Side-chain changes at a nanobody interface with a Cyprininae immunoglobulin domain

The surface covered by the nanobody was a patch of strands and adjoining loops, with charged side chains set among aliphatic ones. It belonged to an immunoglobulin subtype domain-containing protein from Cyprininae, of which the sequence used may represent one domain.

Target sequence: MVSIDSTILIMMKDELSVCFSSDEISVKVGEELKLDVLLTNTKKVVHQNKISKEWTVVWKRRGGVRSDRLIVRDGNLTINEFKARDAGTYRVLDFDDEILITMTVTGERSSVDV

Starting nanobody: QVQLQESGGGLVQPGGSLRLSCAASGFTISSYTMGWFRQAPGKEREFVAASRQFRGTTNYADSVKGRFTISTDNAKNTVYLQMNSLNSGDTAVYYCAALRRFLAYEDNEKYYIYWGQGTQVTVSS

Structure prediction before any mutation:
């Protein structure tokens, strides 16, 4: 029996105790993650690495993808093969640098789910 | 207490039309991709249509393109499926569902987290 399970939230991570309700996404390591987050008013997408806690810009309007981990496919921000370093917090910002979306992405370690 | 409740199913002759409704409570549909799936007796459940609220786009299974239209009324928190030119292959239980937010997998039932109980559509030959 094969179980495909990337829909169960395993844990909510709240690194700052600040304010914003965020969505949680769980994805199996090695699987594709497609995010529908590039809205008309999206200026950029930033990612905070779970371990280093550093923020990096991973996508900018007019600048495109700024990470070797992501591509844009059919208008969706896509990681072809999810790895542990892709986990963490993603924020989608508008042109006033206001947060449109916050989501926390966790990786599932079980590569065989039978 | 999240609920999706479908209505509008029934018996219809080939070539006829039906409009299904799906009233949502406990969450706001404008924040989700909403979809319709169907399951004929003895068959696997299959994707019918989805409305991607963030993008403002729709997607349809090939078998229903041009005949079915998904729409929403955010003020009523309700999703609709207009079904025209019905044929016997459309006989099924139709389910309304909500996709886990921000995922781009609108045709894959695995990623849908809220489901209705279903409404029967029967196209008599």
């Amino acid at each position: 029996m094969v179980s495909i399970d990337s829909t169960i939230l395993i844990m909510m991570k709240d690194e700052l105790s600040v304010c914003f309700s965020s969505d949680e996404i769980s994805v199996k390591v090695g699987e594709e993650l497609k995010l529908d987050v590039l809205l008309t008013n999206t200026k950029k997408v930033v990612h905070q690495n779970k371990i280093s806690k550093e923020w990096t810009v991973v996508w900018k309007r007019r600048g495109g993808v700024r990470s070797d981990r992501l591509i844009v496919r059919d208008g969706n921000l896509t990681i072809n093969e999810f790895k542990a370093r892709d986990a963490g917090t993603y924020r989608v910002l508008d042109f006033d640098d206001e947060i449109l979306i916050t989501m926390t992405v966790t990786g599932e370690r079980s590569s065989v789910d039978v | 207490q999240v609920q999706l409740q479908e209505s509008g199913g029934g018996l219809v002759q080939p070539g006829g039309s039906l409009r299904l409704s799906c009233a949502a409570s406990g969450f706001t549909i404008s924040s989700y991709t909403m979809g319709w799936f169907r399951q004929a007796p003895g068959k696997e459940r299959e994707f019918v249509a989805a409305s991607r609220q963030f993008r403002g786009t729709t997607n349809y299974a090939d078998s229903v393109k041009g005949r079915f239209t998904i729409s929403t009324d955010n003020a009523k928190n309700t999703v609709y499926l207009q079904m025209n030119s019905l044929n016997s292959g459309d006989t099924a239980v139709y389910y309304c569902a909500a996709l886990r937010r921000f995922l781009a997998y609108e045709d894959n039932e695995k990623y849908y987290i809220y489901w209705g109980q279903g409404t029967q559509v029967t196209v008599s030959s």

All structures and binding outcomes described here were computed, and none was measured. Residues were numbered sequentially along each chain rather than by an antibody scheme. Mutations always refer to the binder, and each variant was built on and compared with the current lead, initially the starting nanobody.

That design engaged the target through CDR2 and CDR3. In CDR2, Arg52 and Arg55 both formed salt bridges with target Asp36. In CDR3, Arg101 paired with target Asp23, and residues 102 to 105 lay along the target segment from Glu32 to Asp36.

The first variant carried Phe102Glu. The original ring packed against target Asp23, Ile101 and Met103, while its backbone hydrogen-bonded to that of target Asp36. By the model, this variant was less likely to bind. No reliable pose emerged, plausibly because a carboxylate suited neither the nonpolar neighbours nor the nearby aspartate.

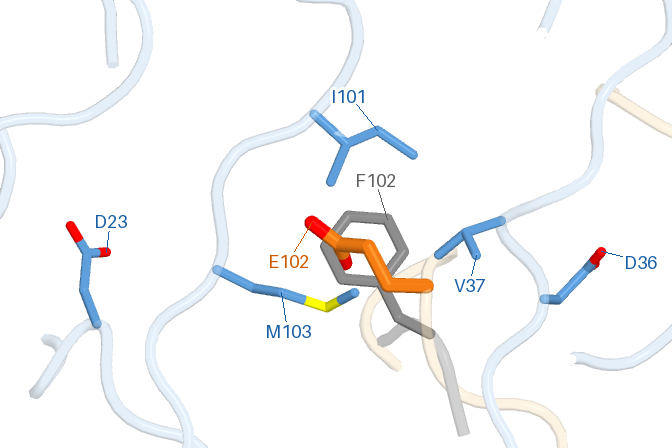
Phe102Glu near target Asp23, Ile101 and Met103, with the old side chain in gray, the new one in orange and target residues in blue. Only one of the repeated predictions is pictured each time, with dashes for its possible hydrogen bonds; some don't hold up in repeat predictions, and the text doesn't count them.

Arg52Phe, Phe102Arg and Tyr111Arg were introduced together. Arg52 bonded to target Asp36 and Asn76, Phe102 occupied the Ile101 and Met103 patch, and Tyr111 in CDR3 had no stable partner. The combination was expected to hurt greatly, and the binder could not be placed with confidence. Losing a salt bridge or putting charge on a nonpolar patch could each have contributed.

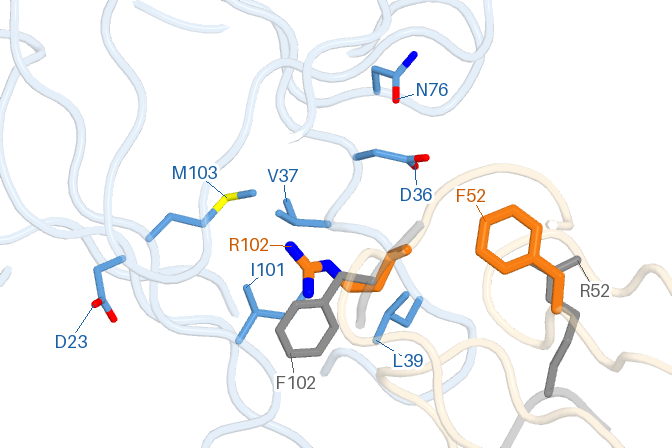
Phe102Arg and Arg52Phe with target Asp36, Asn76, Ile101 and Met103.

Another variant combined Arg55Pro, Arg100Gln and Tyr111Ser. Besides its salt bridge, Arg55 hydrogen-bonded to target Asp74, Gly75 and Asn76, whereas Arg100 in CDR3 only grazed target Glu24 and Tyr111 made no lasting contact. Binding became far less likely, by the model, and the pose was uncertain. Proline would remove the arginine's bonds and constrain CDR2, although its effect was not isolated.

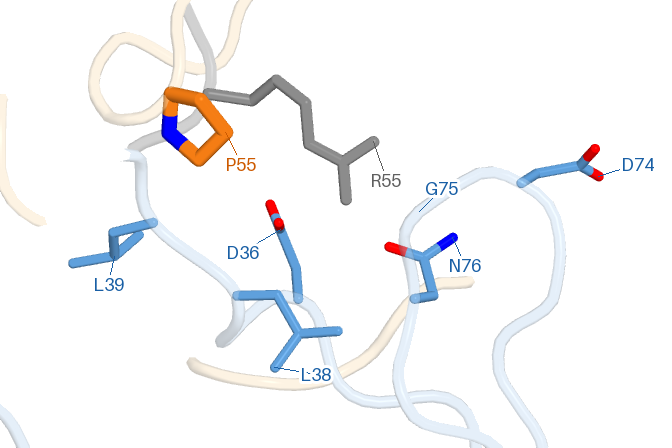
Arg55Pro, overlaid on the earlier design's pose, with target Asp36, Asp74, Gly75 and Asn76.

Ala104Thr altered a CDR3 residue that lay against target Lys34 and Asn76 and shared a backbone hydrogen bond with Lys34. This mutation was expected to hurt severely. No dependable complex was obtained, but a β-branched side chain may have been too bulky where the two backbones met.

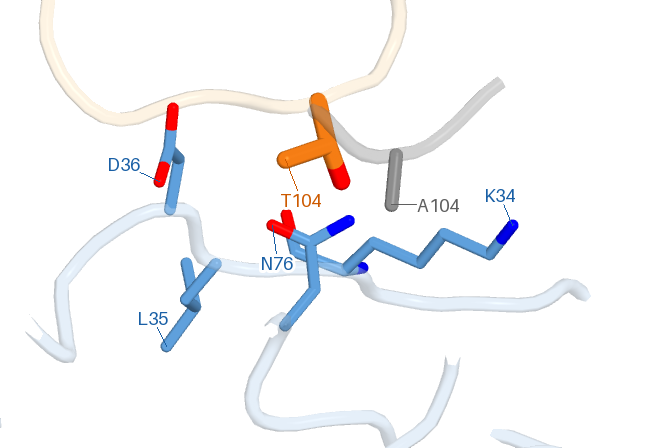
Ala104Thr beside target Lys34, Leu35, Asp36 and Asn76.

Phe54Trp enlarged the CDR2 ring that rested on target Leu39. The model rated the variant less likely to bind and did not settle on a pose. The larger indole may have been difficult to accommodate there.

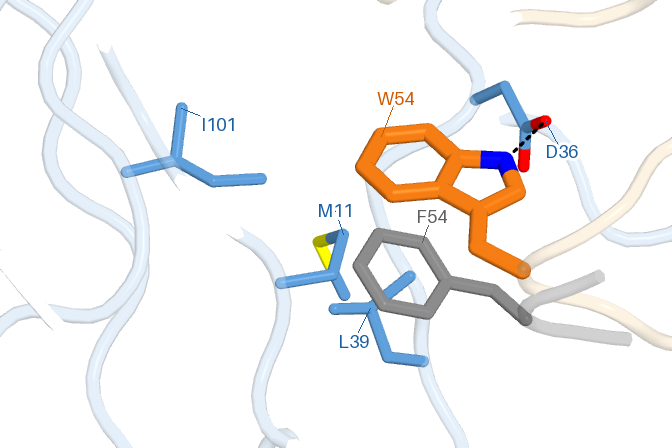
Phe54Trp with target Met11, Asp36 and Leu39.

Tyr105Leu replaced a CDR3 residue that leaned on target Lys34 and hydrogen-bonded to the backbone of Glu32 and Lys34. The variant was far more likely to bind, by the model, and became the current lead. Leu105 packed against target Leu33 and Lys34, and the pose shifted. Binder Arg100 gained a salt bridge with target Asp23 and contact with Ile25, and binder Leu103 reached target Met103, while Arg55 lost its hold on target Gly75 and Asn76. A side chain smaller than tyrosine may have let CDR3 settle more favorably.

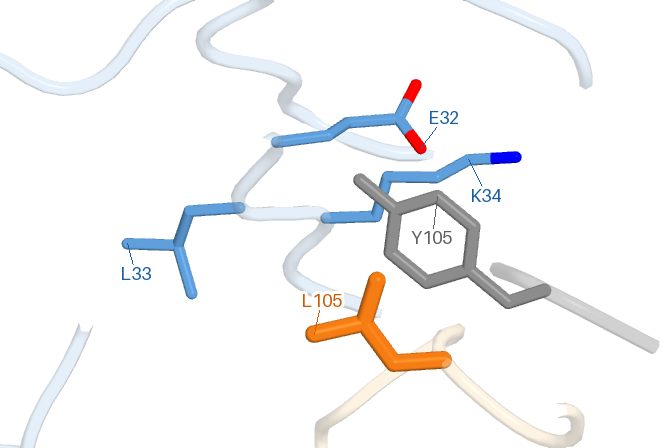
Tyr105Leu alongside target Glu32, Leu33 and Lys34.

Phe54Arg was made on this lead, in which the ring touched target Ile8, Met12 and Leu39. It was expected neither to help nor to hurt, and was not kept. Arg54 retained the Leu39 contact and formed a salt bridge with target Asp36, which perhaps offset the lost nonpolar packing.

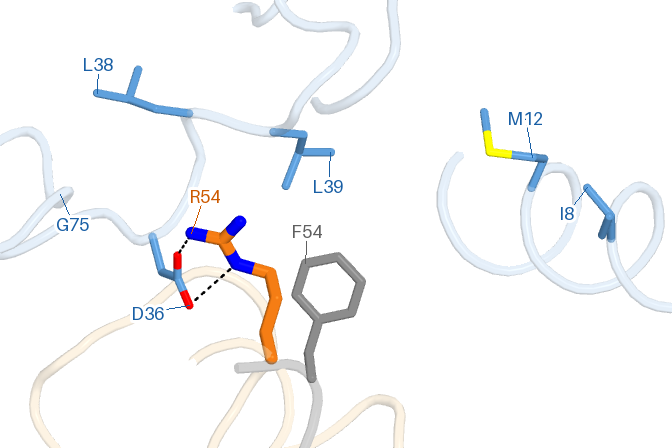
Phe54Arg among target Ile8, Met12, Asp36 and Leu39.

Phe102Tyr added a hydroxyl to a residue that now contacted target Leu16 and Ile101 and still paired with the Asp36 backbone. The model found binding about as likely as before, so the lead stood. Tyr102 kept the backbone bond and lay on target Ile101 and Met103, suggesting that the shared six-membered ring did the packing. Elsewhere, binder Lys110 gained a salt bridge with target Glu31, and Tyr111 lost a hydrogen bond to target Ser26.

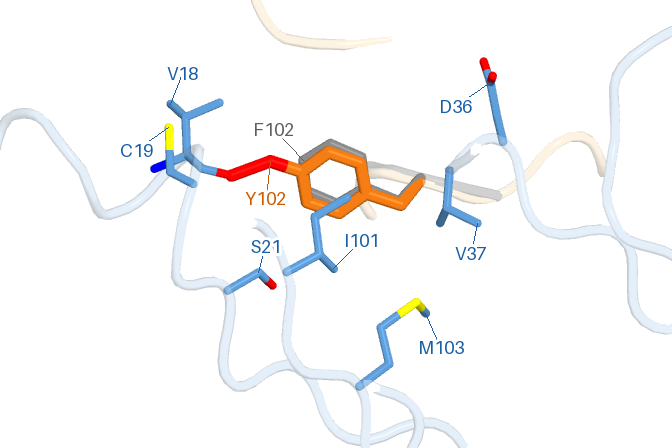
Phe102Tyr with target Asp36, Val37, Ile101 and Met103.

Arg52His, Arg100Tyr and Phe102His came next, as a set. In the lead, Arg52 bonded to target Asp36 and Asn76, Arg100 engaged target Asp23 and Ile25, and Phe102 met target Leu16 and Ile101. The variant was much less likely to bind, by the model, and had no trustworthy pose. Two salt-bridging arginines were removed as the ring at 102 became smaller and more polar, and any of these changes could have mattered.

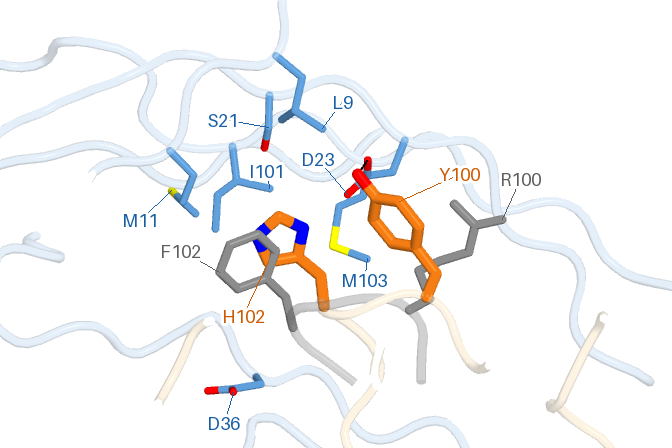
Phe102His and Arg100Tyr near target Asp23, Asp36, Ile101 and Met103.

Phe102Leu, tested alone, put an aliphatic group in place of the ring touching target Leu16 and Ile101. It was expected to hurt badly, and the binder's position was left unresolved. Given that tyrosine had been tolerated, the site appeared to need a broad, flat ring as well as hydrophobicity.

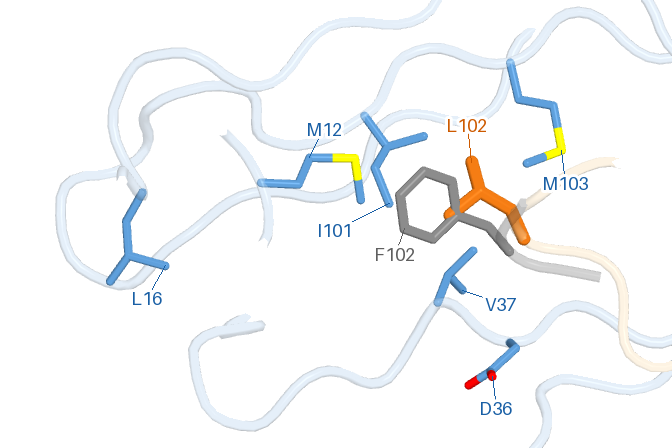
Phe102Leu with target Leu16, Val37, Ile101 and Met103.

Ser30Arg and Ser31Gly in CDR1 were combined with Leu103Lys in CDR3. Ser30 brushed target Met11, Ser31 hydrogen-bonded to target Glu15, and Leu103 rested on target Met103. The model judged binding far less likely and gave no secure placement. A charge at the nonpolar contact of Leu103 was a plausible cause, though the CDR1 mutations could not be excluded.

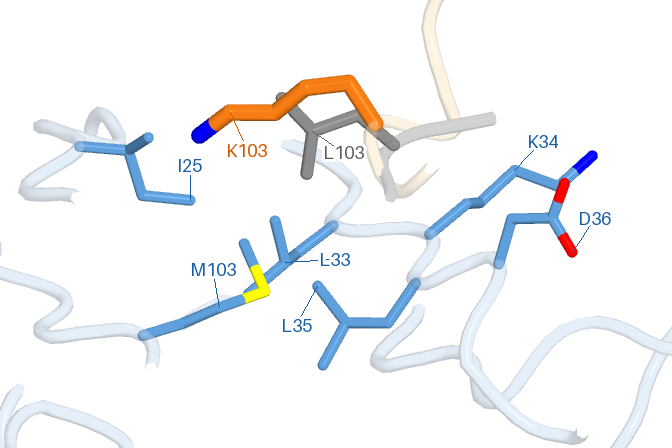
Leu103Lys, superposed on the earlier design's pose, with target Ile25, Leu35 and Met103.

Leu103Glu, Leu105Ile and Tyr111Asp all fell within CDR3. Leu103 contacted target Met103, Leu105 contacted target Leu33 and Lys34, and Tyr111 hydrogen-bonded to the backbone of target Ser26. Together they were expected to hurt substantially, and no reliable interface was modelled. Two added carboxylates may have been repelled by this acidic surface, and β-branching at 105 may also have fitted poorly.

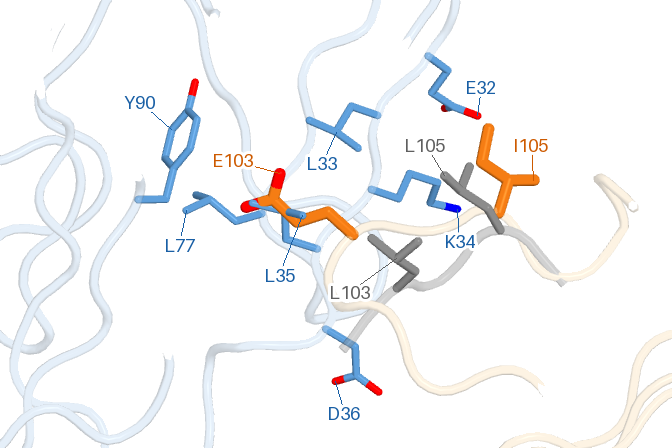
Leu103Glu and Leu105Ile, overlaid on the earlier design's pose, with target Glu32, Leu33, Lys34 and Leu35.

Phe54Tyr, Arg100Lys and Leu105Gln formed the next variant. Phe54 had touched target Ile8, Met12 and Leu39, Arg100 target Asp23 and Ile25, and Leu105 target Leu33 and Lys34. The modelled likelihood of binding was essentially unchanged, and the set was not adopted. Tyr54 lay against target Met12 and hydrogen-bonded to Asp36, while Lys100 preserved the salt bridge and packing of the arginine. Gln105 kept the leucine's contacts and added hydrogen bonds to the target backbone at Glu32 and Lys34, but binder Leu103 lost contact with target Met103. Gains and losses may have balanced.

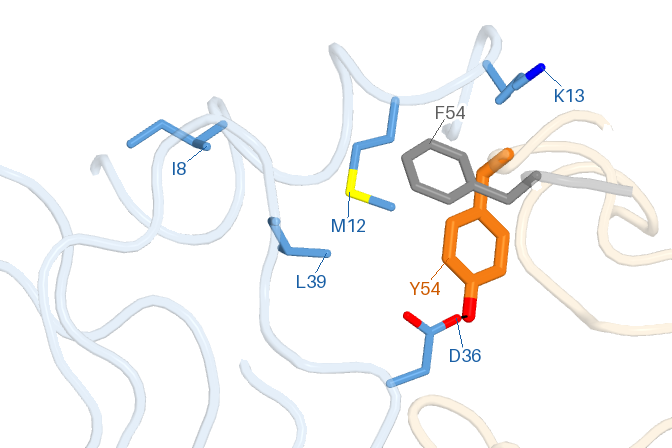
Phe54Tyr near target Ile8, Met12, Asp36 and Leu39.

Phe54Leu, Phe102Leu and Lys110Ile were also tested together. The two rings made their nonpolar contacts around target Leu39 and Ile101, respectively, and Lys110 in CDR3 bonded to the target's Ser26 backbone and Glu108 side chain. By the model, this variant was far less likely to bind, with no well-defined pose. Phe102Leu had been similarly damaging alone, so little could be inferred about the other two mutations.

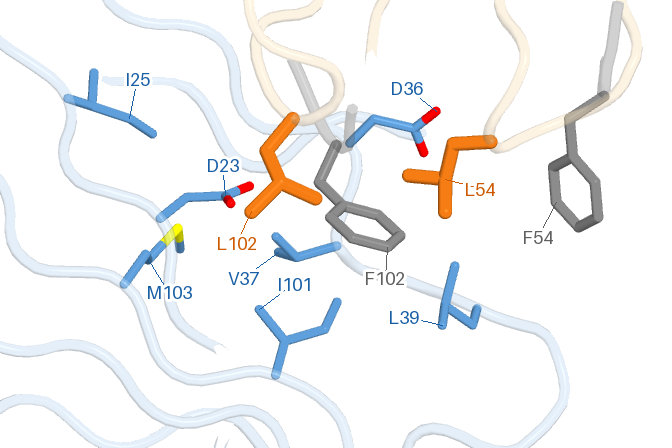
Phe102Leu and Phe54Leu with target Asp36, Leu39, Ile101 and Met103.

Ser31Asn changed the CDR1 residue that hydrogen-bonded to target Glu15. It was expected to make little difference and was not carried forward. Asn31 had no consistent target contact, which suggested that the serine's bond was dispensable.

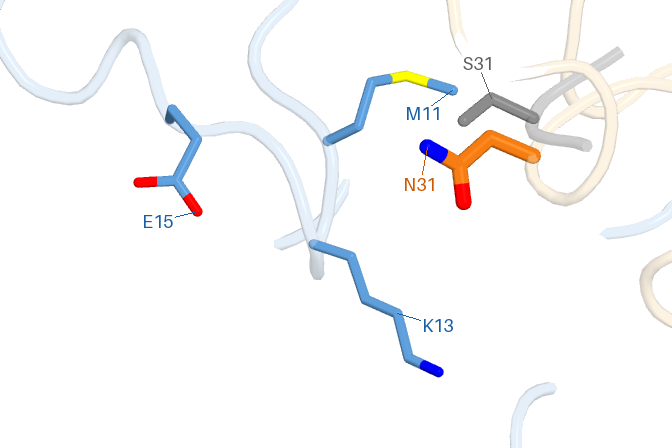
Ser31Asn with target Met11, Lys13 and Glu15.

Leu105His replaced the leucine lying against target Leu33 and Lys34. The model made this variant more likely to bind, and it became the current lead. His105 retained both contacts and hydrogen-bonded to the Lys34 backbone. The backbone of binder Ala104 also gained a bond to target Lys34, while Tyr111 lost its bond to target Ser26. Histidine may have combined packing and hydrogen bonding in a ring more compact than tyrosine's. The hydrogen bond alone did not explain the gain, since tyrosine and glutamine had also made it.

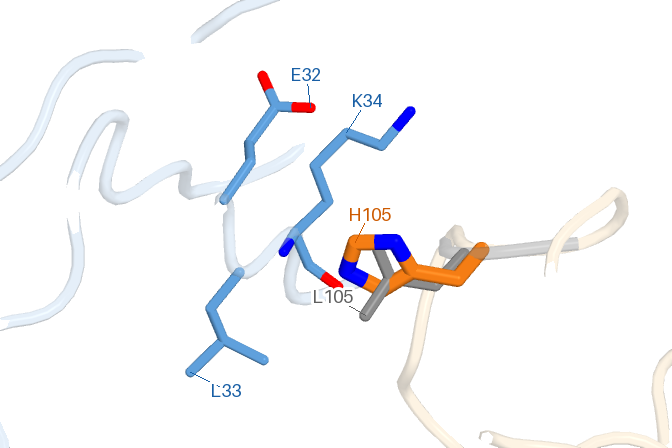
Leu105His alongside target Glu32, Leu33 and Lys34.

Ser31Arg, Arg100Asn and Glu109Pro were added to the His105 design. There, Ser31 only skimmed target Met11 and Glu15, Arg100 rested on target Ile25, and Glu109 in CDR3 had no steady partner. The combination was expected to help and became the current lead. In a shifted pose, Asn100 hydrogen-bonded to target Asp23 and kept the Ile25 contact, Arg31 lightly touched target Cys19, Ser21 and Asp23, and Pro109 made no stable contact. Binder Arg101 gained a salt bridge with target Asp23, Phe102 packed against that same residue, and Arg52 packed against target Asp36. Bonds from binder Arg55 to target Leu38 and from Lys110 to target Glu108 were lost, as was the bond that Ala104 had just gained. Removing an acid, stiffening CDR3 or making room around Asp23 might each have contributed, but no single mutation could be credited.

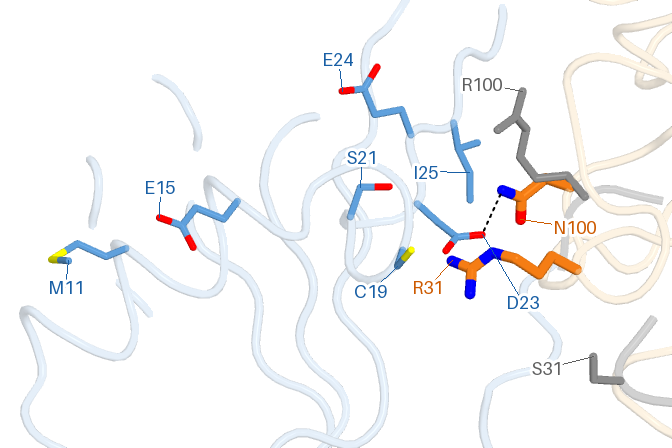
Arg100Asn and Ser31Arg with target Glu15, Cys19, Ser21, Asp23 and Ile25.

This variant was the best overall. It differed from the start by Ser31Arg, Arg100Asn, Tyr105His and Glu109Pro, had a confidently predicted interface, and was far more likely to bind, by the model.

Final nanobody: QVQLQESGGGLVQPGGSLRLSCAASGFTISRYTMGWFRQAPGKEREFVAASRQFRGTTNYADSVKGRFTISTDNAKNTVYLQMNSLNSGDTAVYYCAALNRFLAHEDNPKYYIYWGQGTQVTVSS

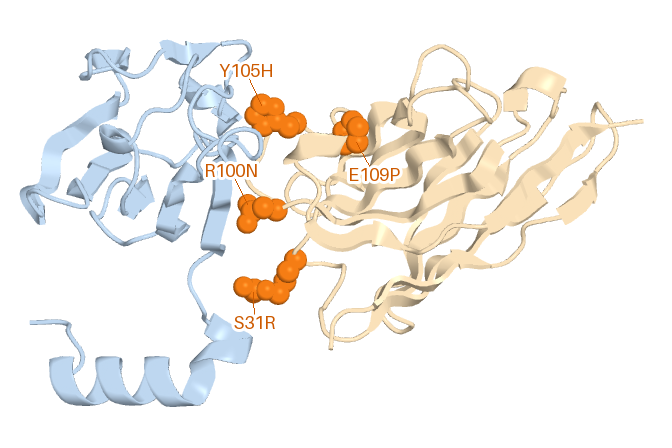
The whole final complex, with the target in pale blue, the binder in pale orange and side chains that differ from the start as orange spheres.

Overall, the predictions favored a CDR3 whose backbone paired with target Asp36 and Lys34 through binder positions 102 and 104. They favored phenylalanine or tyrosine at 102, over target Ile101 and Met103, and a small alanine at 104. Leucine was retained at 103, against target Ile25, although its replacements were tested only in combinations. At 105, beside target Leu33 and Lys34, histidine did best, followed by leucine, with tyrosine far behind.

Around this core, the favored design met the target's acids with basic or polar side chains: Arg52 and Arg55 at Asp36, Asn100 and Arg101 at Asp23, and Lys110 at Glu31. Binder positions 31, 54 and 100 allowed some variety. The predictions argued against glutamate or leucine at 102, threonine at 104 and tryptophan at 54. Less certainly, because the evidence came from combined mutations, they also disfavored a charge at 103 and the loss of Arg52 or Arg55.